A tryptophan on a loop of the target sat at the heart of this binding site, its broad indole ring surrounded by side chains from a nanobody (VHH). The target was an Smr domain-containing protein from Alphaproteobacteria, possibly just one domain of it. All structures and outcomes here came from computer predictions, and none was measured at the bench.

Target sequence: MRKLDLHDLTLEEAYDEFNEFINRAYSDNISKVEVITGKSGQIRREFPYWSENSHQIKYHEMSWHGGSFVIKIEKKF

Starting nanobody: QLQLVESGGGLVQAGGSMRLSCAASRNVRNRPVGWHRQAPGKQRELVAKIDSVSTDYADSVKGRFTISRDNTKNTVYLQMNSLKVEDTAVYYCAAWDDRTLKEYWGQGTQVTVSS

In silico complex, binder last:
């Protein structure tokens, strides 16, 4: 499963990296990816909004440990 | 690299009790540690979790299982009481390391509950 680590980035950098990562996964027809945010901090708090506003994301779930999200990517047609 | 070794599994009669141990090669104090299980033909599921602030349990085991931690021994326990045949599974210990941002898994220990 492809993984992106955002935890040490600025909020702006993390948002740009997130969008690029999701677009690439969608373009490559990858069904699920993991985004590491850490368990706290601004990126962790903002991630649900970024995910919910992406047209390429079907849904997301927090991992059992709370340090990452697993994301279901929409199918490319 | 964080290593986890489960022990304490085996055969037990329904209604019995068993305690599983998860020995960690390094300190896991205040890190999320979870017990998971996988029954034949089923997906692996979280059974119990402990972190710095709380414990949490799957509904199917609430009131019967207790997760605990002994930081002096770098060990996490799962006390299993009132065991049922449906608790039969391989039980895995997992830990999240916030420094390496990785999940670490043990090899598993078999628990078999006979009626």
């Amino acid at each position: 499963m492809r993984k992106l680590d955002l935890h040490d980035l600025t909020l702006e950098e993390a948002y740009d990296e997130f969008n690029e990562f999701i677009n690439r996964a969608y373009s490559d027809n990858i069904s699920k990816v993991e985004v590491i945010t850490g368990k706290s901090g601004q990126i962790r708090r903002e991630f649900p909004y970024w995910s919910e506003n992406s047209h390429q994301i079907k849904y997301h779930e927090m991992s059992w440990h709370g340090g990452s999200f697993v994301i279901k990517i929409e199918k490319k047609f | 690299q964080l290593q986890l070794v489960e022990s304490g599994g085996g055969l037990v009669q329904a209604g019995g009790s068993m305690r599983l141990s998860c020995a960690a090669s390094r300190n896991v104090r205040n890190r999320p540690v979870g017990w998971h299980r996988q029954a034949p033909g089923k997906q692996r599921e979280l059974v119990a979790k402990i972190d710095s602030v709380s414990t949490d349990y799957a509904d199917s085991v609430k009131g019967r299982f207790t997760i605990s931690r002994d930081n002096t021994k770098n060990t996490v326990y799962l006390q299993m009481n009132s065991l049922k045949v449906e608790d039969t599974a391989v039980y895995y210990c997992a830990a999240w390391d916030d420094r390496t941002l990785k999940e670490y898994w043990g090899q598993g220990t078999q628990v078999t509950v006979s009626s």

Residues are numbered sequentially along each chain, with no antibody numbering scheme. That tryptophan, target Trp64, lay against the nanobody's framework residues His36 and Leu46, along with Lys49 of CDR2 and Ala94 of CDR3. Other CDR side chains met the neighboring target His65 and a patch formed by target His7 and Ile36. Each round made one change to the parent, meaning the best design up to that point.

## Round 1: Val33Leu

Val33Leu, in CDR1, left predicted affinity about where it was. Valine only grazed target Trp64, and the longer leucine did no more, so the added carbon found no new surface to cover. The starting design remained the parent.

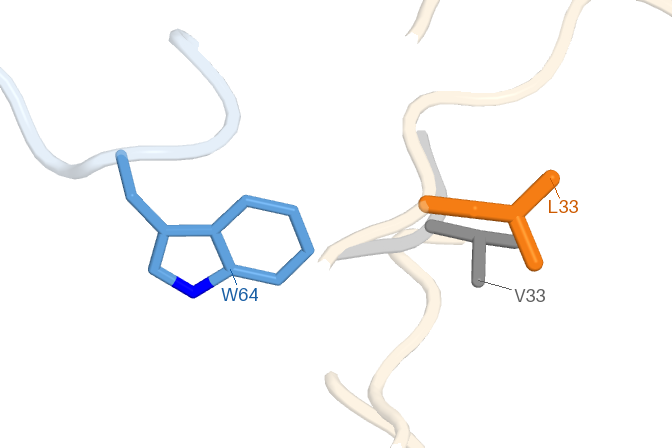
Val33Leu beside target Trp64, with the old side chain in gray, the new one in orange and the target's residues in blue. The close-ups each come from a single predicted structure, whose polar contacts are dashed; the text follows the consensus of the predictions, so the two can differ.

## Round 2: Trp96Ser

Trp96Ser, in CDR3, made a poorer predicted binder and was dropped. The tryptophan had rested against target His65 and Gly67, whereas the serine variant could not be placed reliably on the target. A small hydroxyl side chain probably could not replace the covering surface of an indole.

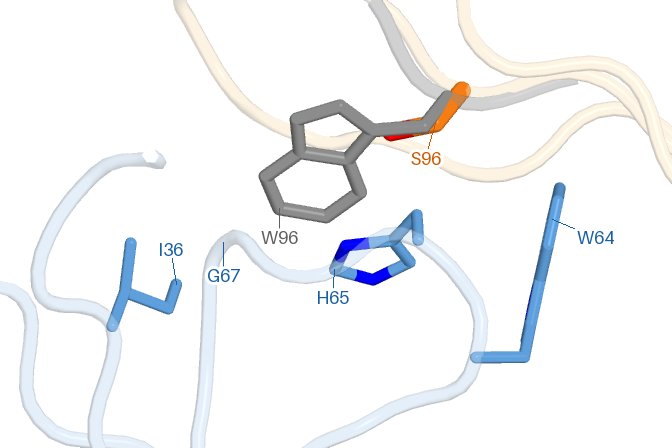
Trp96Ser with target Ile36, Trp64, His65 and Gly67.

## Round 3: Asp98Trp

The calculation disfavored Asp98Trp, so this CDR3 position kept its aspartate. In the parent it made only glancing contact with target Gly38 and Lys39. The variant gave no trustworthy binding geometry, but a bulky ring may have been hard to accommodate there, and a negative charge near the lysine may have been useful.

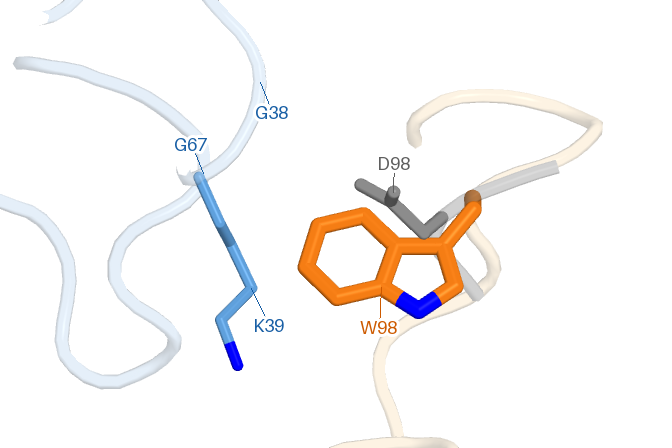
Asp98Trp laid onto the parent's pose, near target Gly38, Lys39 and Gly67.

## Round 4: Trp96Ile

Trp96Ile was expected to reduce affinity and was not kept. As with serine, removing the ring that lay on target His65 and Gly67 left the nanobody's placement uncertain. Since isoleucine is strongly hydrophobic, the result suggested that the position depended on size or flatness as well as nonpolar character.

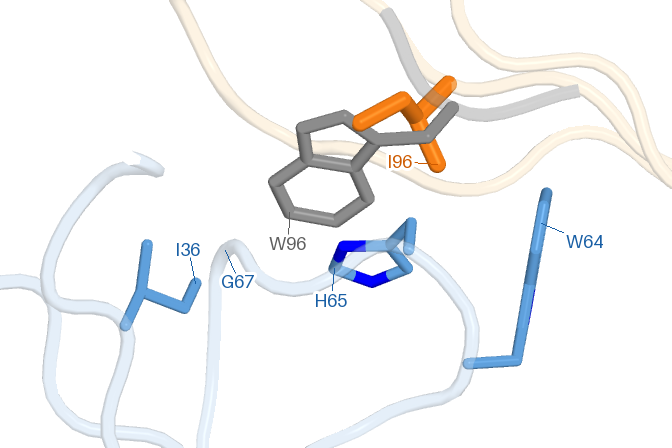
Trp96Ile among target Ile36, Trp64, His65 and Gly67.

## Round 5: Pro32Val

With Pro32Val, in CDR1, predicted affinity increased. Proline had contacted target Lys39 and His65, and valine kept both while also reaching target Trp64. Elsewhere, binder Trp96 gained contact with target Ile36, while binder Glu103 lost its hydrogen bond and packing with target His65.

The branched valine may have filled this space better, or releasing proline's constraint on the backbone may have let the loop settle differently. This variant became the parent.

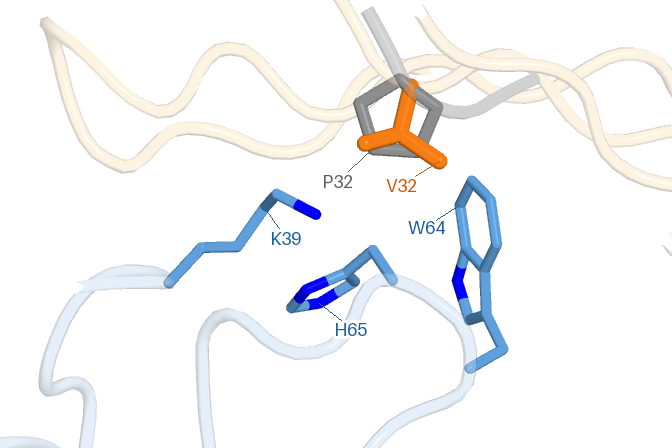
Pro32Val with target Lys39, Trp64 and His65.

## Round 6: Gly34Ser

Gly34Ser, also in CDR1, was far inferior by the score, and glycine stayed. It had only brushed target Trp64, and no dependable complex emerged with serine. Glycine takes up minimal room and allows unusual backbone angles, and either property could have mattered so near the target's indole.

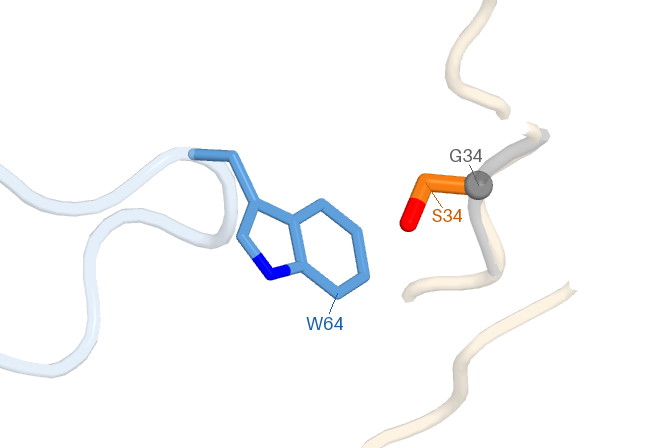
Gly34Ser superimposed on the parent's pose beside target Trp64.

## Round 7: Glu103Phe

Predicted affinity decreased sharply with Glu103Phe in CDR3, and the change was set aside. The parent's glutamate sat close to target Glu34, a pairing of like charges, but it also formed a hydrogen bond with target Trp64. Phenylalanine removed both the charge and the hydrogen-bonding group, and the variant's position on the target was unresolved. Losing the polar contact, or adding a rigid ring, may have cost more than any relief from repulsion.

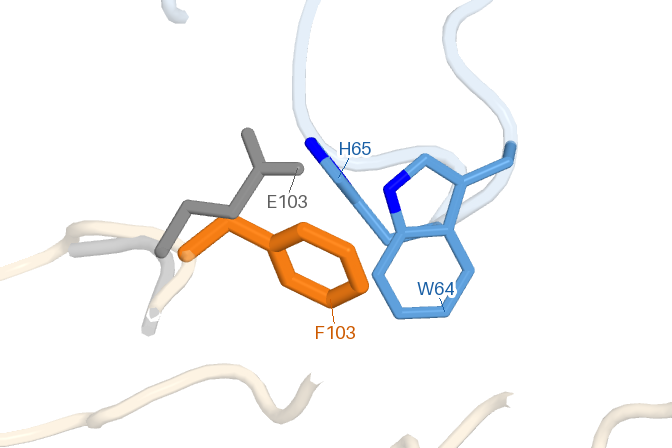
Glu103Phe laid onto the parent's pose, with target Trp64 and His65.

## Round 8: Leu101Met

Leu101Met, in CDR3, produced a much better predicted binder. Leucine had lain against target His7 and Ile36, and methionine held those contacts while extending to target Gly38. Its unbranched, flexible side chain plausibly followed the surface more closely, reaching backbone that the target's glycine left exposed. Met101 joined Val32 in the parent.

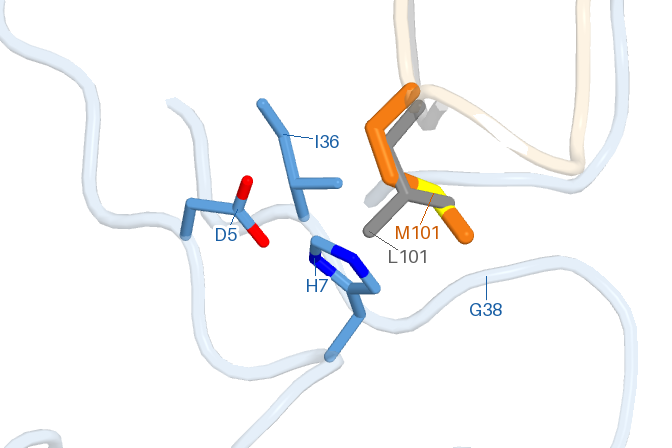
Leu101Met with target Asp5, His7, Ile36 and Gly38.

## Round 9: Arg31Leu

Arg31Leu, in CDR1, was favored by the calculation. Neither arginine nor leucine touched the target consistently, so the contacts did not explain the gain. An indirect effect on loop shape or overall charge was possible. Leu31 was carried forward with Val32 and Met101.

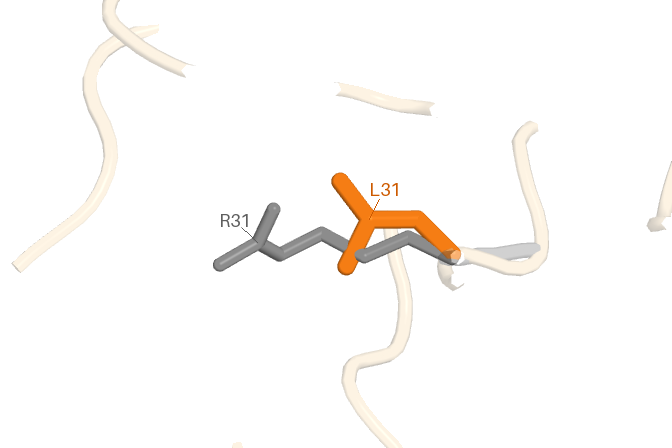
Arg31Leu, with no target residue near enough to be drawn.

## Round 10: Met101Ile

Met101Ile was inferior by the score, and the parent kept methionine. Isoleucine still met target His7 and Ile36 but lost target Gly38, leaving the same partners that leucine had. Binder Glu103 also ceased to sit near the like charge of target Glu34, which was evidently not enough to compensate. The shorter, branched side chain seemed to give up reach without gaining a contact in return.

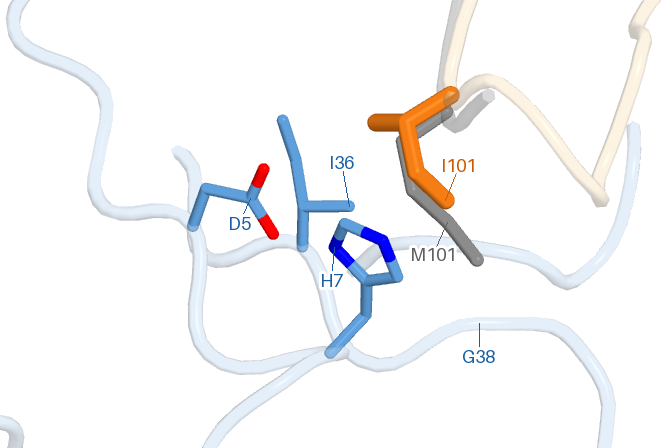
Met101Ile beside target Asp5, His7, Ile36 and Gly38.

## Round 11: Ala94Met

Ala94Met, at the base of CDR3, decreased predicted affinity and was discarded. Both side chains lay against target Trp64, so the larger one acquired no new partner. Binder Glu103 again lost its proximity to target Glu34 without a net benefit. Alanine probably already suited the space beside the indole, where methionine may have caused crowding.

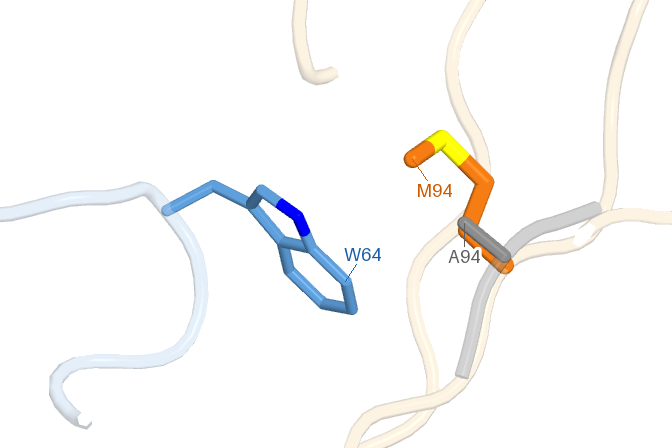
Ala94Met next to target Trp64.

## Round 12: Met101Thr

The calculation rated Met101Thr about level with the parent. Threonine kept target His7 and Ile36 and lost Gly38, but it also touched target Asp5 and formed a hydrogen bond with it. That polar contact may have made up for the shorter reach, an option that leucine and isoleucine lacked because they have no hydroxyl. With no clear advantage to the swap, Met101 stayed.

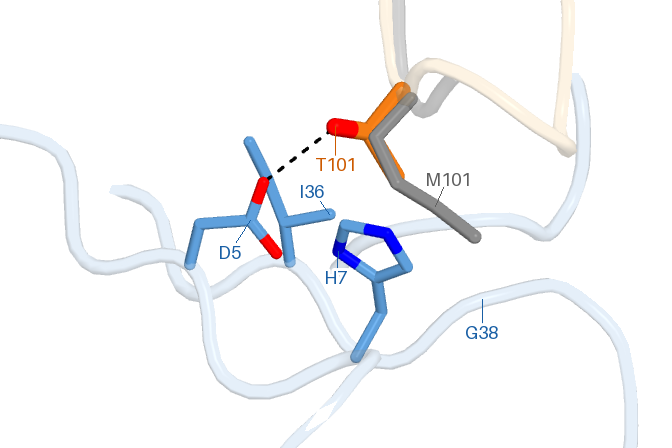
Met101Thr with target Asp5, His7, Ile36 and Gly38.

## Round 13: Trp96Leu

Trp96Leu was expected to reduce affinity substantially, so tryptophan was retained. In this parent the indole spanned target Ile36, His65 and Gly67, of which leucine reached only His65. Binder Asp98 also lost its packing against target Gly38 and its hydrogen bond to the backbone of target Lys39. The large ring thus appeared both to cover the target and to support the neighboring stretch of CDR3.

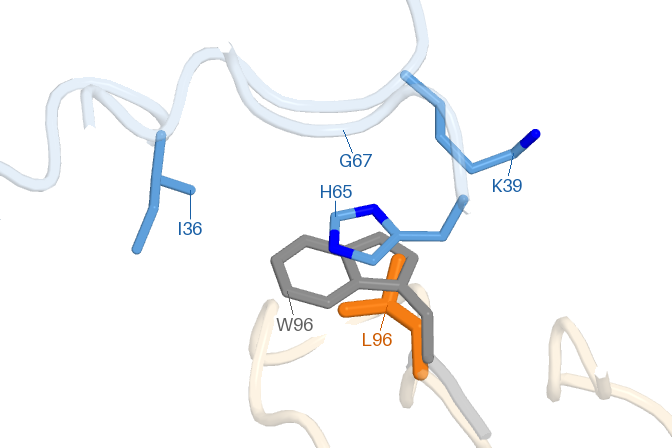
Trp96Leu with target Ile36, Lys39, His65 and Gly67.

## Round 14: Trp96Phe

Trp96Phe gave a poorer predicted binder and was not adopted. Phenylalanine preserved the contacts with target His65 and Gly67 and added Trp64, but it missed target Ile36. Binder Glu103 gained a hydrogen bond to target His65, while binder Asp98 lost contact with target Gly38. The penalty was smaller than leucine's on the same parent, suggesting that a flat aromatic ring did part of tryptophan's job.

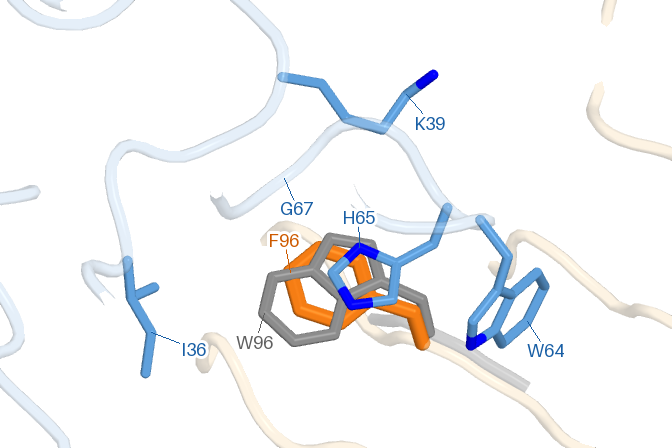
Trp96Phe among target Ile36, Lys39, Trp64, His65 and Gly67.

## Round 15: Gly34Ser

Gly34Ser, now on a parent that also carried Leu31 and Met101, was again disfavored by the calculation, though less severely. This time the contacts could be read. Serine pressed against target Trp64, while binder Leu46 lost its contact with that residue. Binder Glu103 came to pack against target Trp64 and switched its hydrogen bond from there to target His65.

Even a small side chain seemed to disturb how the target's tryptophan was seated against the framework. The parent kept Gly34.

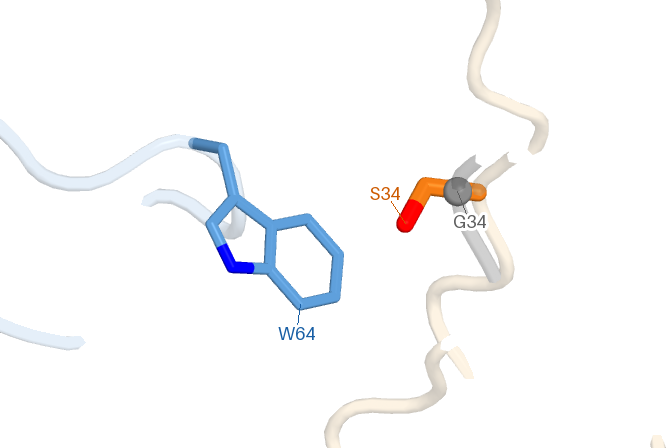
Gly34Ser beside target Trp64.

## Round 16: Val33Ile

Val33Ile made no appreciable difference to predicted affinity, and valine stayed. Isoleucine only skimmed target Trp64, as valine and leucine had. This CDR1 position seemed indifferent to the choice among these aliphatic side chains.

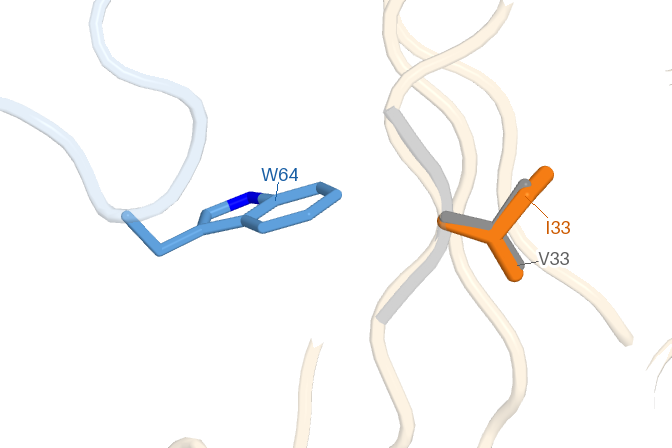
Val33Ile near target Trp64.

## The resulting design

The best design overall carried Arg31Leu + Pro32Val + Leu101Met. It was a far better predicted binder than the start, and its interface was modelled with confidence.

Final nanobody: QLQLVESGGGLVQAGGSMRLSCAASRNVRNLVVGWHRQAPGKQRELVAKIDSVSTDYADSVKGRFTISRDNTKNTVYLQMNSLKVEDTAVYYCAAWDDRTMKEYWGQGTQVTVSS

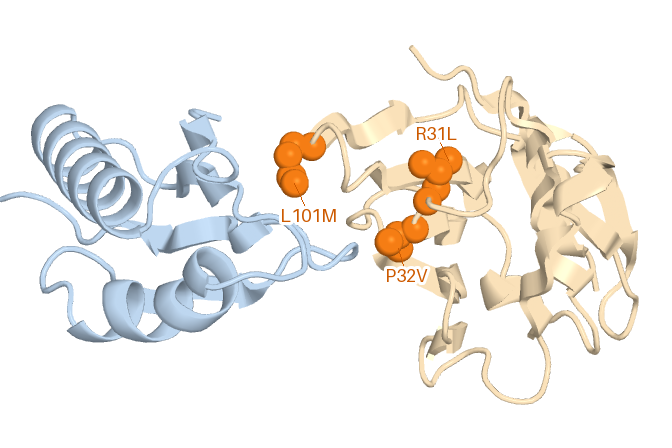
The whole final complex, with the target in pale blue, the nanobody in pale orange and the side chains from Arg31Leu + Pro32Val + Leu101Met as orange spheres.

## What this target wanted

The predictions favored a binder that enclosed target Trp64 while leaving it room. Binder His36, Leu46, Lys49 and Ala94 lined that space, with Lys49 also hydrogen bonding to the tryptophan's backbone. Valine at binder position 32 was preferred to proline and touched target Trp64, Lys39 and His65 together. Small residues mattered too, with glycine favored over serine at binder position 34 and alanine over methionine at 94.

In CDR3, the calculation preferred tryptophan at position 96 to every replacement tried, its ring spanning target Ile36, His65 and Gly67. Binder position 101 did best with a side chain that covered target His7 and Ile36 and added something more, either methionine's reach to target Gly38 or threonine's hydrogen bond to target Asp5.

Polar contacts completed the modelled interface. Binder Asp51, which was never varied, formed a salt bridge with target Lys39, and binder Asp98 hydrogen bonded to the same lysine's backbone. Binder Glu103 bonded to target Trp64 despite the nearby negative charge. Binder position 33 tolerated similar side chains, and leucine was favored at 31 for reasons the contacts left open. The changes to avoid, by these predictions, were shrinking binder Trp96, adding bulk at Gly34 or Ala94, and trading Asp98 or Glu103 for a large aromatic side chain.